The site on this HNH endonuclease poses a mixed chemical problem. Flexible arginines and lysines lie among exposed backbone groups and nonpolar patches of leucine and proline. A binder has to complement the charges and cover the patches while replacing the hydrogen bonds that water would otherwise supply.

Target sequence: MATRLHVLLLLAARTDSRASLQEGHWQTGCLHCRSRIGITAAGKPWPGTTLEHIVPRSWFGRSQAKDLVVQVESADDPRNLALACARCNHQKGRGPDARGPADTRAHAIVERLLATRMSRWRALE

Starting design, a 93-residue helical minibinder: DNEELFDRGANIFYTIEDNLEYYEMIKDDPEYPESYKRYILDYLAELMDEYEELMAALNEDDEEFMEEFGEEVYYYRREYEELKREFDEILAQ

Computed backbone of the complex, before any changes:
């Protein structure tokens, strides 16, 4: 059942240049607030660690998000995935995600988050 | 307005889906505190209440909106019944 989520969490950690494997756990800073979060080597998240879709899944298929979607190609592409603490991920969900891609402020926030994620990008080997 | 309600509802739909998947991953794992599992269930309940309120508020008589978004509205309403059934089964256990 959770194989997809484990795979996506591992992809997010392995492509995060701030993540390091320490004592069998991938540890990194939240995309938003830099609090310490992590997952096990098998991809099992710590309580309070979440997977964030930077471009929200609800924006895919919307014409106003096309400029962002072309940067990541699909919702589950590692370039669209980040580790984030539950608090920040929930705040994003209630804020820019919920306002939709036609809202210019929400669009700009998501675009900046993609840029932040790419500044932390580490290619898989 | 209808588009704003729809955007909020669609986002919550995927949040519910994600948290149901997360709960399924951890529900039988003793390394997760039971209080954390309960937190996720409480969050799911809040999300479902909000989703139902938003989707009930949509004005389906808005022809312009339904022409552009009607297929997605029907998709979310149909698929949500499955998510709700999954959640109700979890609560029954």
């Amino acid at each position: 059942m959770a194989t997809r989520l484990h795979v996506l969490l591992l992809l997010a950690a392995r492509t995060d240049s701030r993540a390091s494997l320490q004592e069998g756990h991938w540890q990194t800073g939240c995309l938003h607030c830099r609090s310490r979060i992590g997952i096990t080597a098998a991809g099992k998240p710590w309580p309070g660690t979440t997977l964030e879709h930077i471009v929200p899944r609800s924006w895919f298929g919307r014409s106003q998000a096309k400029d962002l979607v072309v940067q990541v190609e699909s919702a589950d592409d590692p370039r669209n995935l980040a580790l984030a603490c539950a608090r920040c991920n929930h705040q994003k969900g209630r804020g820019p995600d919920a306002r939709g891609p036609a809202d210019t402020r929400a669009h700009a926030i998501v675009e900046r988050l993609l840029a932040t994620r790419m500044s932390r990008w580490r290619a898989l080997e | 307005d209808n588009e704003e309600l729809f955007d909020r509802g669609a986002n919550i739909f995927y949040t519910i889906e994600d948290n149901l998947e997360y709960y399924e991953m951890i529900k039988d794992d003793p390394e997760y505190p039971e209080s954390y599992k309960r937190y996720i269930l409480d969050y799911l309940a809040e999300l479902m209440d909000e989703y139902e309120e938003l989707m009930a508020a949509l004005n389906e008589d808005d022809e312009e909106f339904m022409e552009e978004f009607g297929e997605e509205v029907y998709y979310y309403r149909r698929e949500y019944e499955e998510l709700k059934r999954e959640f109700d089964e979890i609560l029954a256990q």

Every structure and outcome here is a model's prediction, not an experimental result. At the start, the binder's first helix runs from target R62 past R57 to L5. The following loop meets target K44 and P45, and the second helix reaches target P47 and H90. All edits are to the binder.

## Round 1: positions 11 and 87

As a result of N11→A + F87→Q, predicted affinity increases. In the first helix, N11 hydrogen-bonds to the backbone of target G93 and rests against D97. Alanine gives up that bond but touches both D97 and A98, so a small, helix-favoring residue may suit this spot. Position 87, in the third helix, has no lasting target contact in either form. Elsewhere, binder Y22 gains a hydrogen bond to the target T49 backbone, and binder E46 pairs with target R94. Neither edit can be credited alone, and both enter the running best.

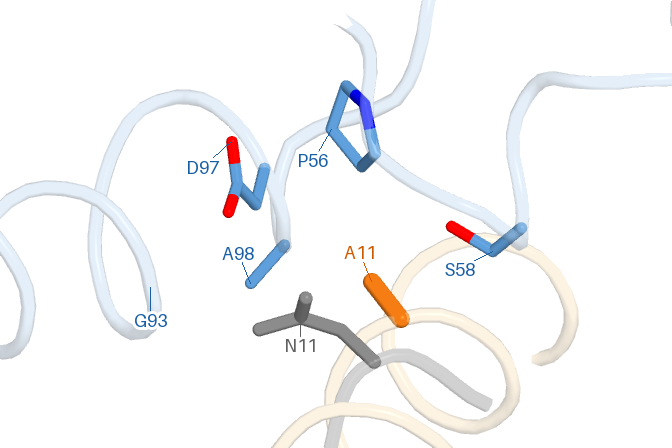
N11→A near target G93, D97 and A98, with the old side chain gray, the new one orange and target residues blue. Here and below, any dashes link polar atoms that lie close in one sampled model; the text counts only contacts that most of the models share.

## Round 2: position 31

Once E31→D is introduced, the design is predicted to bind neither more tightly nor more weakly. Either acid at this loop position forms a salt bridge with target K44, whose flexible side chain probably accommodates the shorter reach. E31 stays.

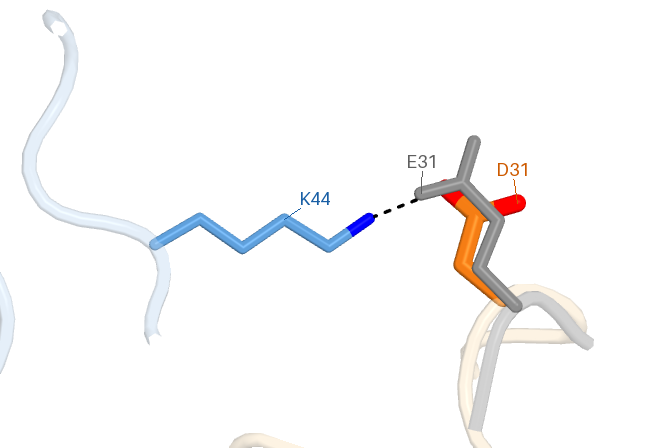
E31→D beside target K44.

## Round 3: positions 10 and 32

Predicted binding after A10→L + Y32→W: sharply reduced. Binder A10 only grazes target S58, while Y32 lies against target K44 and P47 and hydrogen-bonds to the P45 backbone. The variant cannot be placed with confidence. Leucine could crowd the first helix, or tryptophan could spoil the loop's fit by adding bulk and removing the hydroxyl. Both edits are dropped.

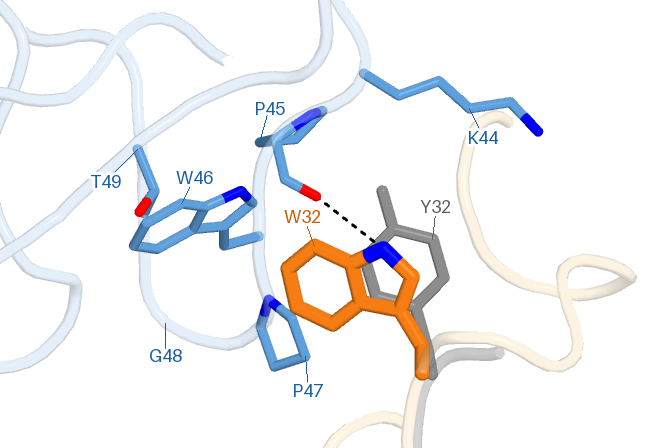
Y32→W beside target K44, P45 and P47.

## Round 4: positions 14 and 36

With Y14→H + Y36→M, the modelled association seems to deteriorate badly. Binder Y14 covers target R57 and S58, with a backbone hydrogen bond involving R57. In the second helix, Y36 lies on target P47 and G48 and hydrogen-bonds to the G48 backbone. Histidine offers a smaller ring and methionine none, but without a reliable pose the cause stays open. Both tyrosines remain.

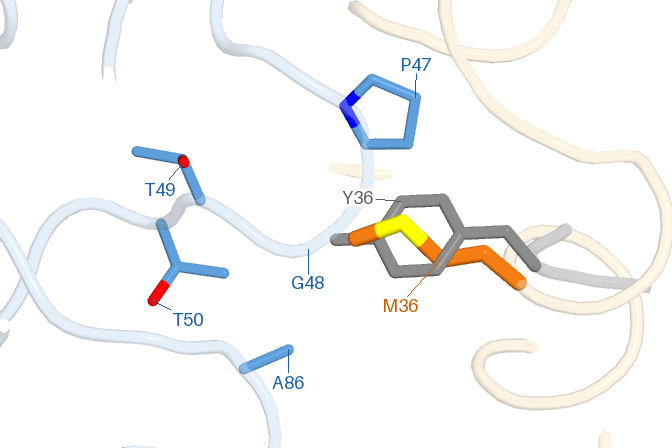
Y36→M near target P47 and G48, with the variant laid onto the earlier design's pose.

## Round 5: positions 4 and 21

Versus the running best, the E4→A + E21→N variant is probably the stronger binder, by prediction. Binder position 4 makes no persistent target contact before or after. Position 21 trades a salt bridge with target R4 for contact with M1. Binder Y22 switches its hydrogen bond from the target T49 backbone to that of L51 and leaves P45, while Y14 loses its backbone bond with target R57. The gain might come from this reseating or from alanine stabilizing the helix. Both edits are carried forward.

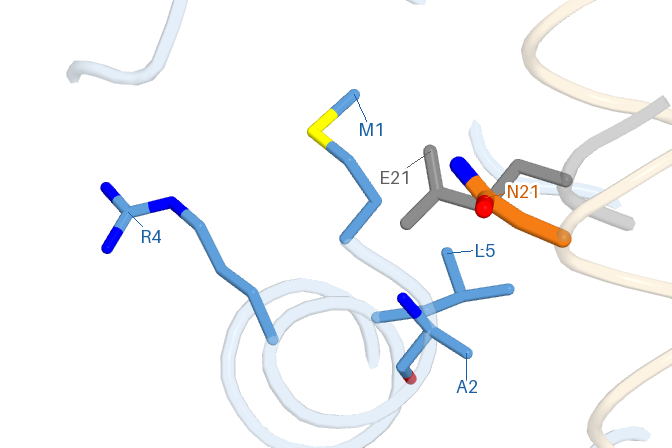
E21→N near target M1, R4 and L5.

## Round 6: position 21

As a result of N21→W, predicted affinity holds. The large ring rests on target R4 and L5 instead of M1, while binder Y39 loses its hydrogen bond and packing with target H90. These changes may offset each other, or position 21 may simply be permissive. N21 stays.

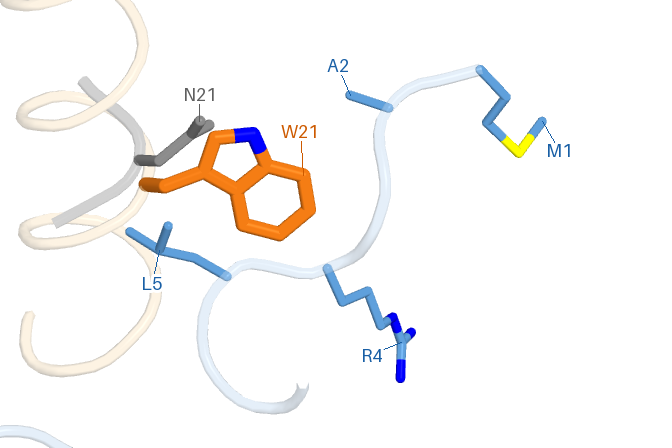
N21→W near target M1, R4 and L5.

## Round 7: position 6

Once F6→K is introduced, the design becomes a much weaker binder in the model. F6 merely brushes target R62, lysine finds no stable partner, and the binder adopts a different pose. So light a contact does not explain the loss. The ring may support the binder's own helix packing, or positive charge may be unwelcome near R62. F6 is retained.

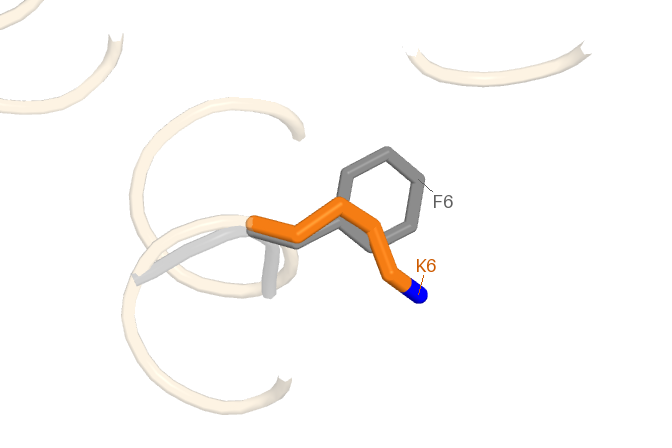
F6→K, with the old binder laid onto the new pose and no target residue close enough to draw.

## Round 8: position 7

Computed binding after D7→E: greatly reduced. Binder D7 forms a salt bridge with target R62 and sits against G100. Glutamate has the same charge but keeps neither contact. Farther away, binder N21 leaves target M1 and Y39 leaves target H90. Side-chain length appears to matter here, with one extra methylene enough to unsettle the fit. D7 stays.

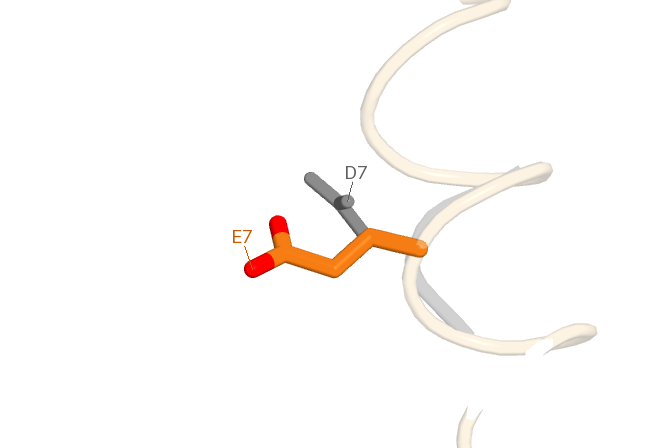
D7→E, with the old binder laid onto the new pose and no target residue within drawing range.

## Round 9: positions 24 and 36

With E24→S + Y36→L, the predicted association seems to deteriorate severely, and no dependable pose emerges. Binder E24 scarcely reaches target A2, whereas Y36 covers target P47 and bonds to the G48 backbone. Like methionine earlier, leucine lacks the ring and hydroxyl. That casts suspicion on position 36, though serine could also weaken the first helix. Neither edit is kept.

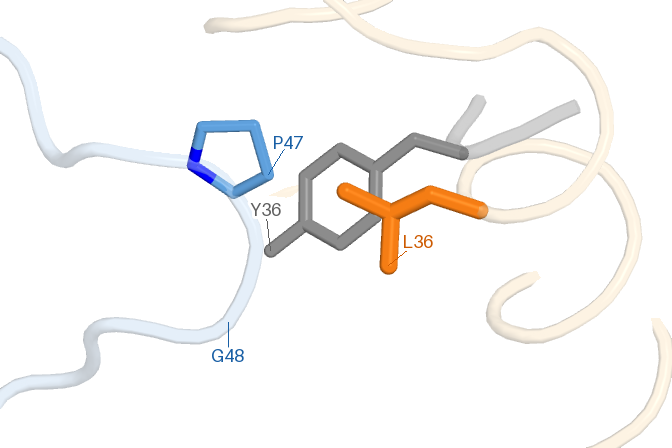
Y36→L beside target P47 and G48.

## Round 10: positions 14 and 22

Versus the running best, the Y14→P + Y22→W variant is predicted to be by far the weaker binder. Its placement is too uncertain to read contacts from. Proline tends to break helices and removes the ring lying on target R57 and S58. Tryptophan enlarges a side chain fitted against target L5 and T50, and lacks the hydroxyl that probably binds the L51 backbone. Either could be responsible, and both are discarded.

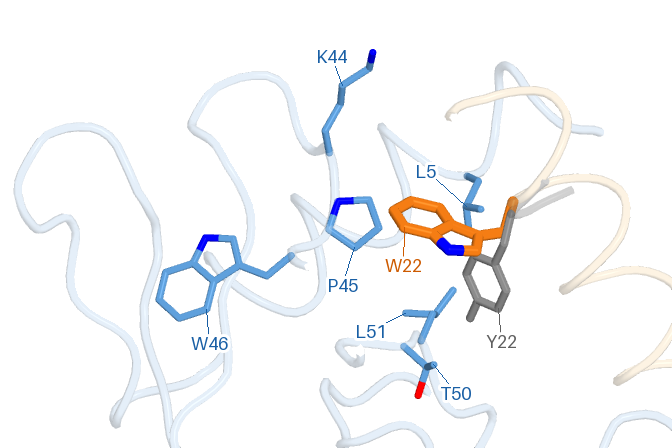
Y22→W near target L5, T50 and L51, with the variant laid onto the earlier design's pose.

## Round 11: position 22

As a result of Y22→T, predicted affinity falls steeply. Threonine just skims target L5, losing the contact with T50 and the hydrogen bond to L51. Binder Y39 also leaves target H90, although Y14 regains its backbone bond with target R57. A hydroxyl alone is evidently not enough: tyrosine's ring probably both fills the space and delivers that group to the target backbone. Y22 stays.

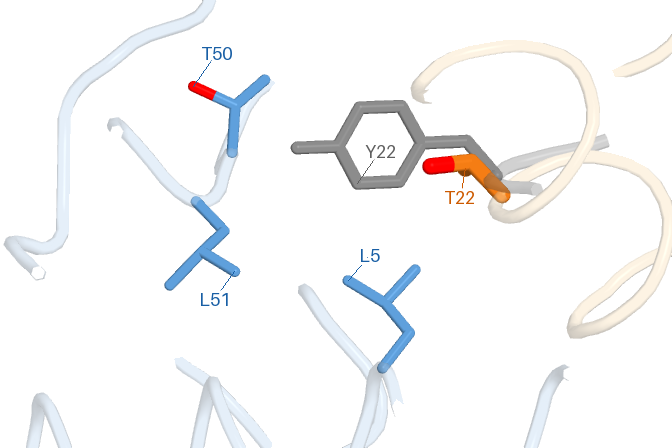
Y22→T beside target L5, T50 and L51.

## Round 12: position 43

Once Y43→H is introduced, the design is expected to be a far weaker binder. In the second helix, Y43 lies against target H90, whereas histidine makes only a glancing contact with target S35. Binder E17, N21 and Y36 also lose links to target R57, M1 and G48, respectively. The spread of these losses suggests that the larger ring helps orient the whole binder. Y43 is retained.

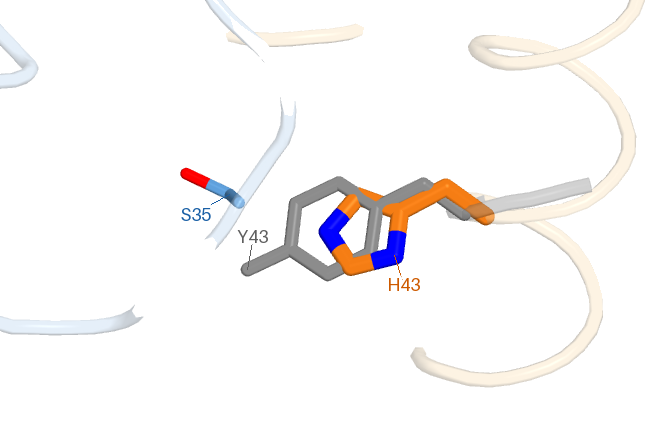
Y43→H near target S35, with the old binder laid onto the new pose.

## Round 13: position 10

Modelled binding after A10→Q: much reduced. Glutamine makes fuller contact with target S58 than alanine does, but binder D7 comes away from target G100. A longer side chain may prop the helix off the surface, which would also fit the result with leucine in round 3. A10 stays.

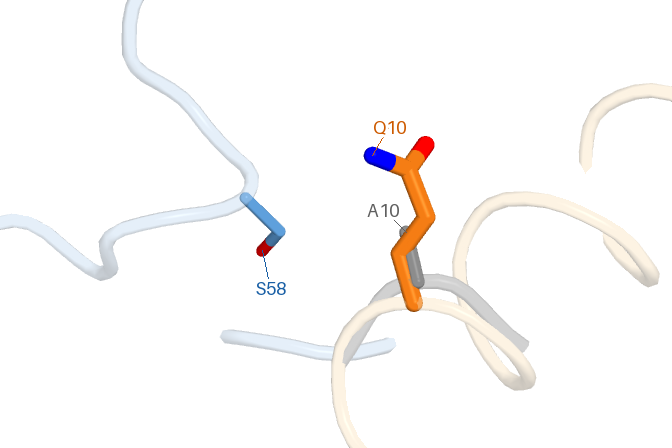
A10→Q beside target S58.

## Round 14: positions 21 and 77

With N21→E + R77→K, the predicted association seems to hold. Glutamate leaves target M1, restores the salt bridge with R4 and touches L5. Binder E31 also regains its pairing with target K44, while position 77 in the third helix has no regular target contact either way. The added salt bridges bring no evident benefit, perhaps because exposed charges are already well solvated. The running best is unchanged.

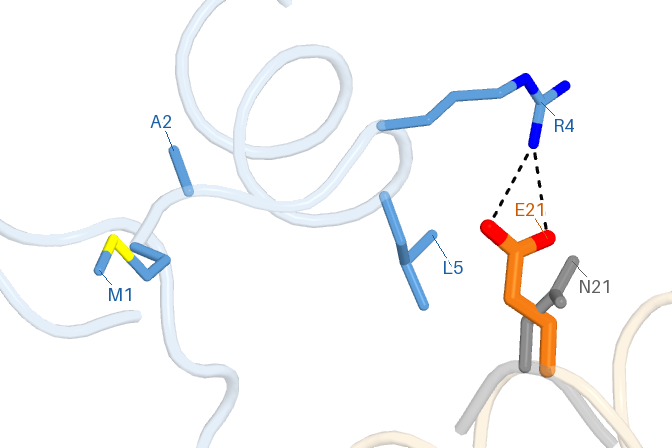
N21→E near target M1, R4 and L5.

## Round 15: position 15

Versus the running best, the T15→R variant is probably the stronger binder, according to the model. Threonine has no sustained target contact. Arginine reaches from the first helix to form a salt bridge with target D97, lies against N89, and hydrogen-bonds to its side chain and backbone. This network appears to outweigh the nearby like charge of target K92. R15 joins the running best.

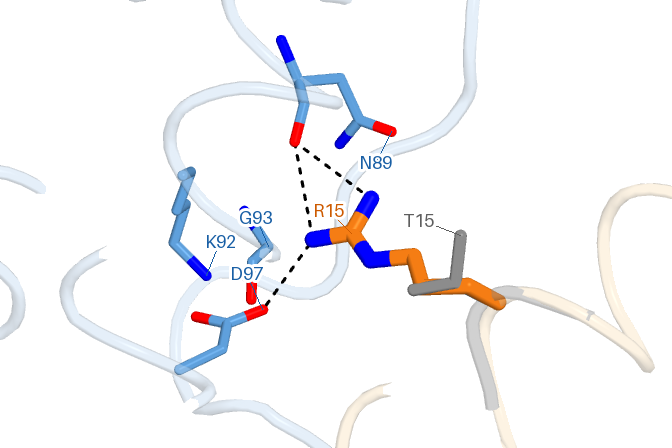
T15→R among target N89, K92, G93 and D97.

## Round 16: positions 7 and 32

As a result of D7→K + Y32→L, computed affinity drops heavily, and the binder has no trustworthy pose. Lysine replaces the acid paired with target R62 with a like charge. Leucine removes the ring on target P47 and cannot supply a side-chain hydrogen bond to the P45 backbone. The two effects cannot be separated, and neither edit is kept.

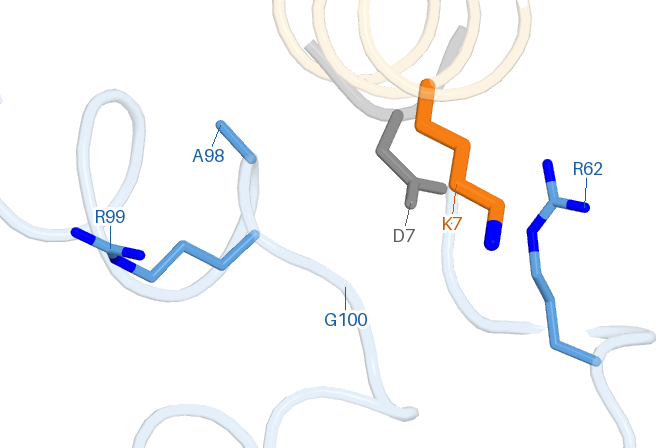
D7→K near target R62, A98, R99 and G100.

## Round 17: positions 22 and 24

Once Y22→I + E24→Y is introduced, the design becomes a much weaker binder in the prediction. Y22 contacts target L5, P45 and T50 and bonds to the L51 backbone, whereas isoleucine only brushes P47 and G48. Position 24 loses its contact with target A2, and binder R15 no longer packs against target N89. Given the threonine result, losing Y22 is a plausible cause, though Y24 may contribute. Both edits are dropped.

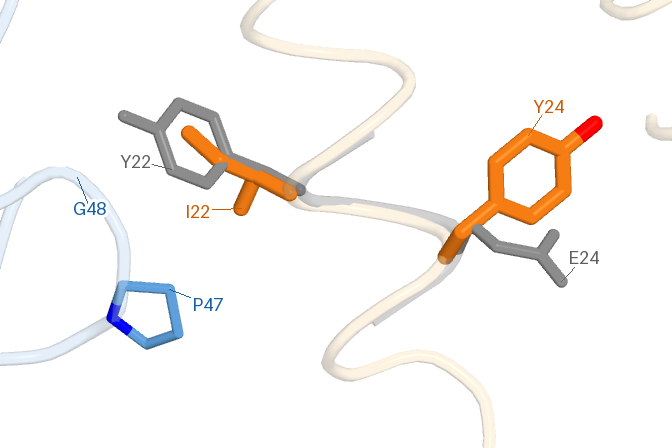
Y22→I + E24→Y near target P47 and G48, with the old binder laid onto the new pose.

## What the predictions favor

The best design overall comes from round 15 and carries E4→A + N11→A + T15→R + E21→N + F87→Q. It is predicted to bind far better than the starting design, with a confidently modelled interface.

Final design: DNEALFDRGAAIFYRIEDNLNYYEMIKDDPEYPESYKRYILDYLAELMDEYEELMAALNEDDEEFMEEFGEEVYYYRREYEELKREQDEILAQ

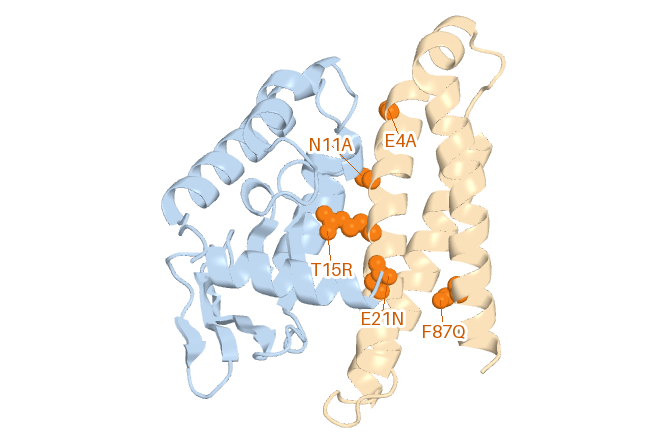
The final complex, with the target pale blue, the binder pale orange and side chains that differ from the start as orange spheres.

The predictions favor tyrosines spread across the interface. The clearest cases are binder Y22, against target L5 and the L51 backbone, and Y43, against target H90. Binder Y14 on target R57 and S58, and Y32 and Y36 around target P47, also look worth keeping, although each is replaced only alongside another edit.

Charge is favored where its reach fits: aspartate at binder position 7 for target R62, and arginine at 15 for target N89 and D97. Binder E3, E17, D18 and D29 supply further salt bridges to target R62, R57 and K44, but are untested. Position 21 tolerates varied side chains, and 31 takes either acid.

Near target S58 and D97, the predictions favor alanine at binder position 10 and, less certainly, at 11. They argue against enlarging position 10, lengthening D7, swapping F6 for lysine, or shrinking the tyrosines at 22 and 43.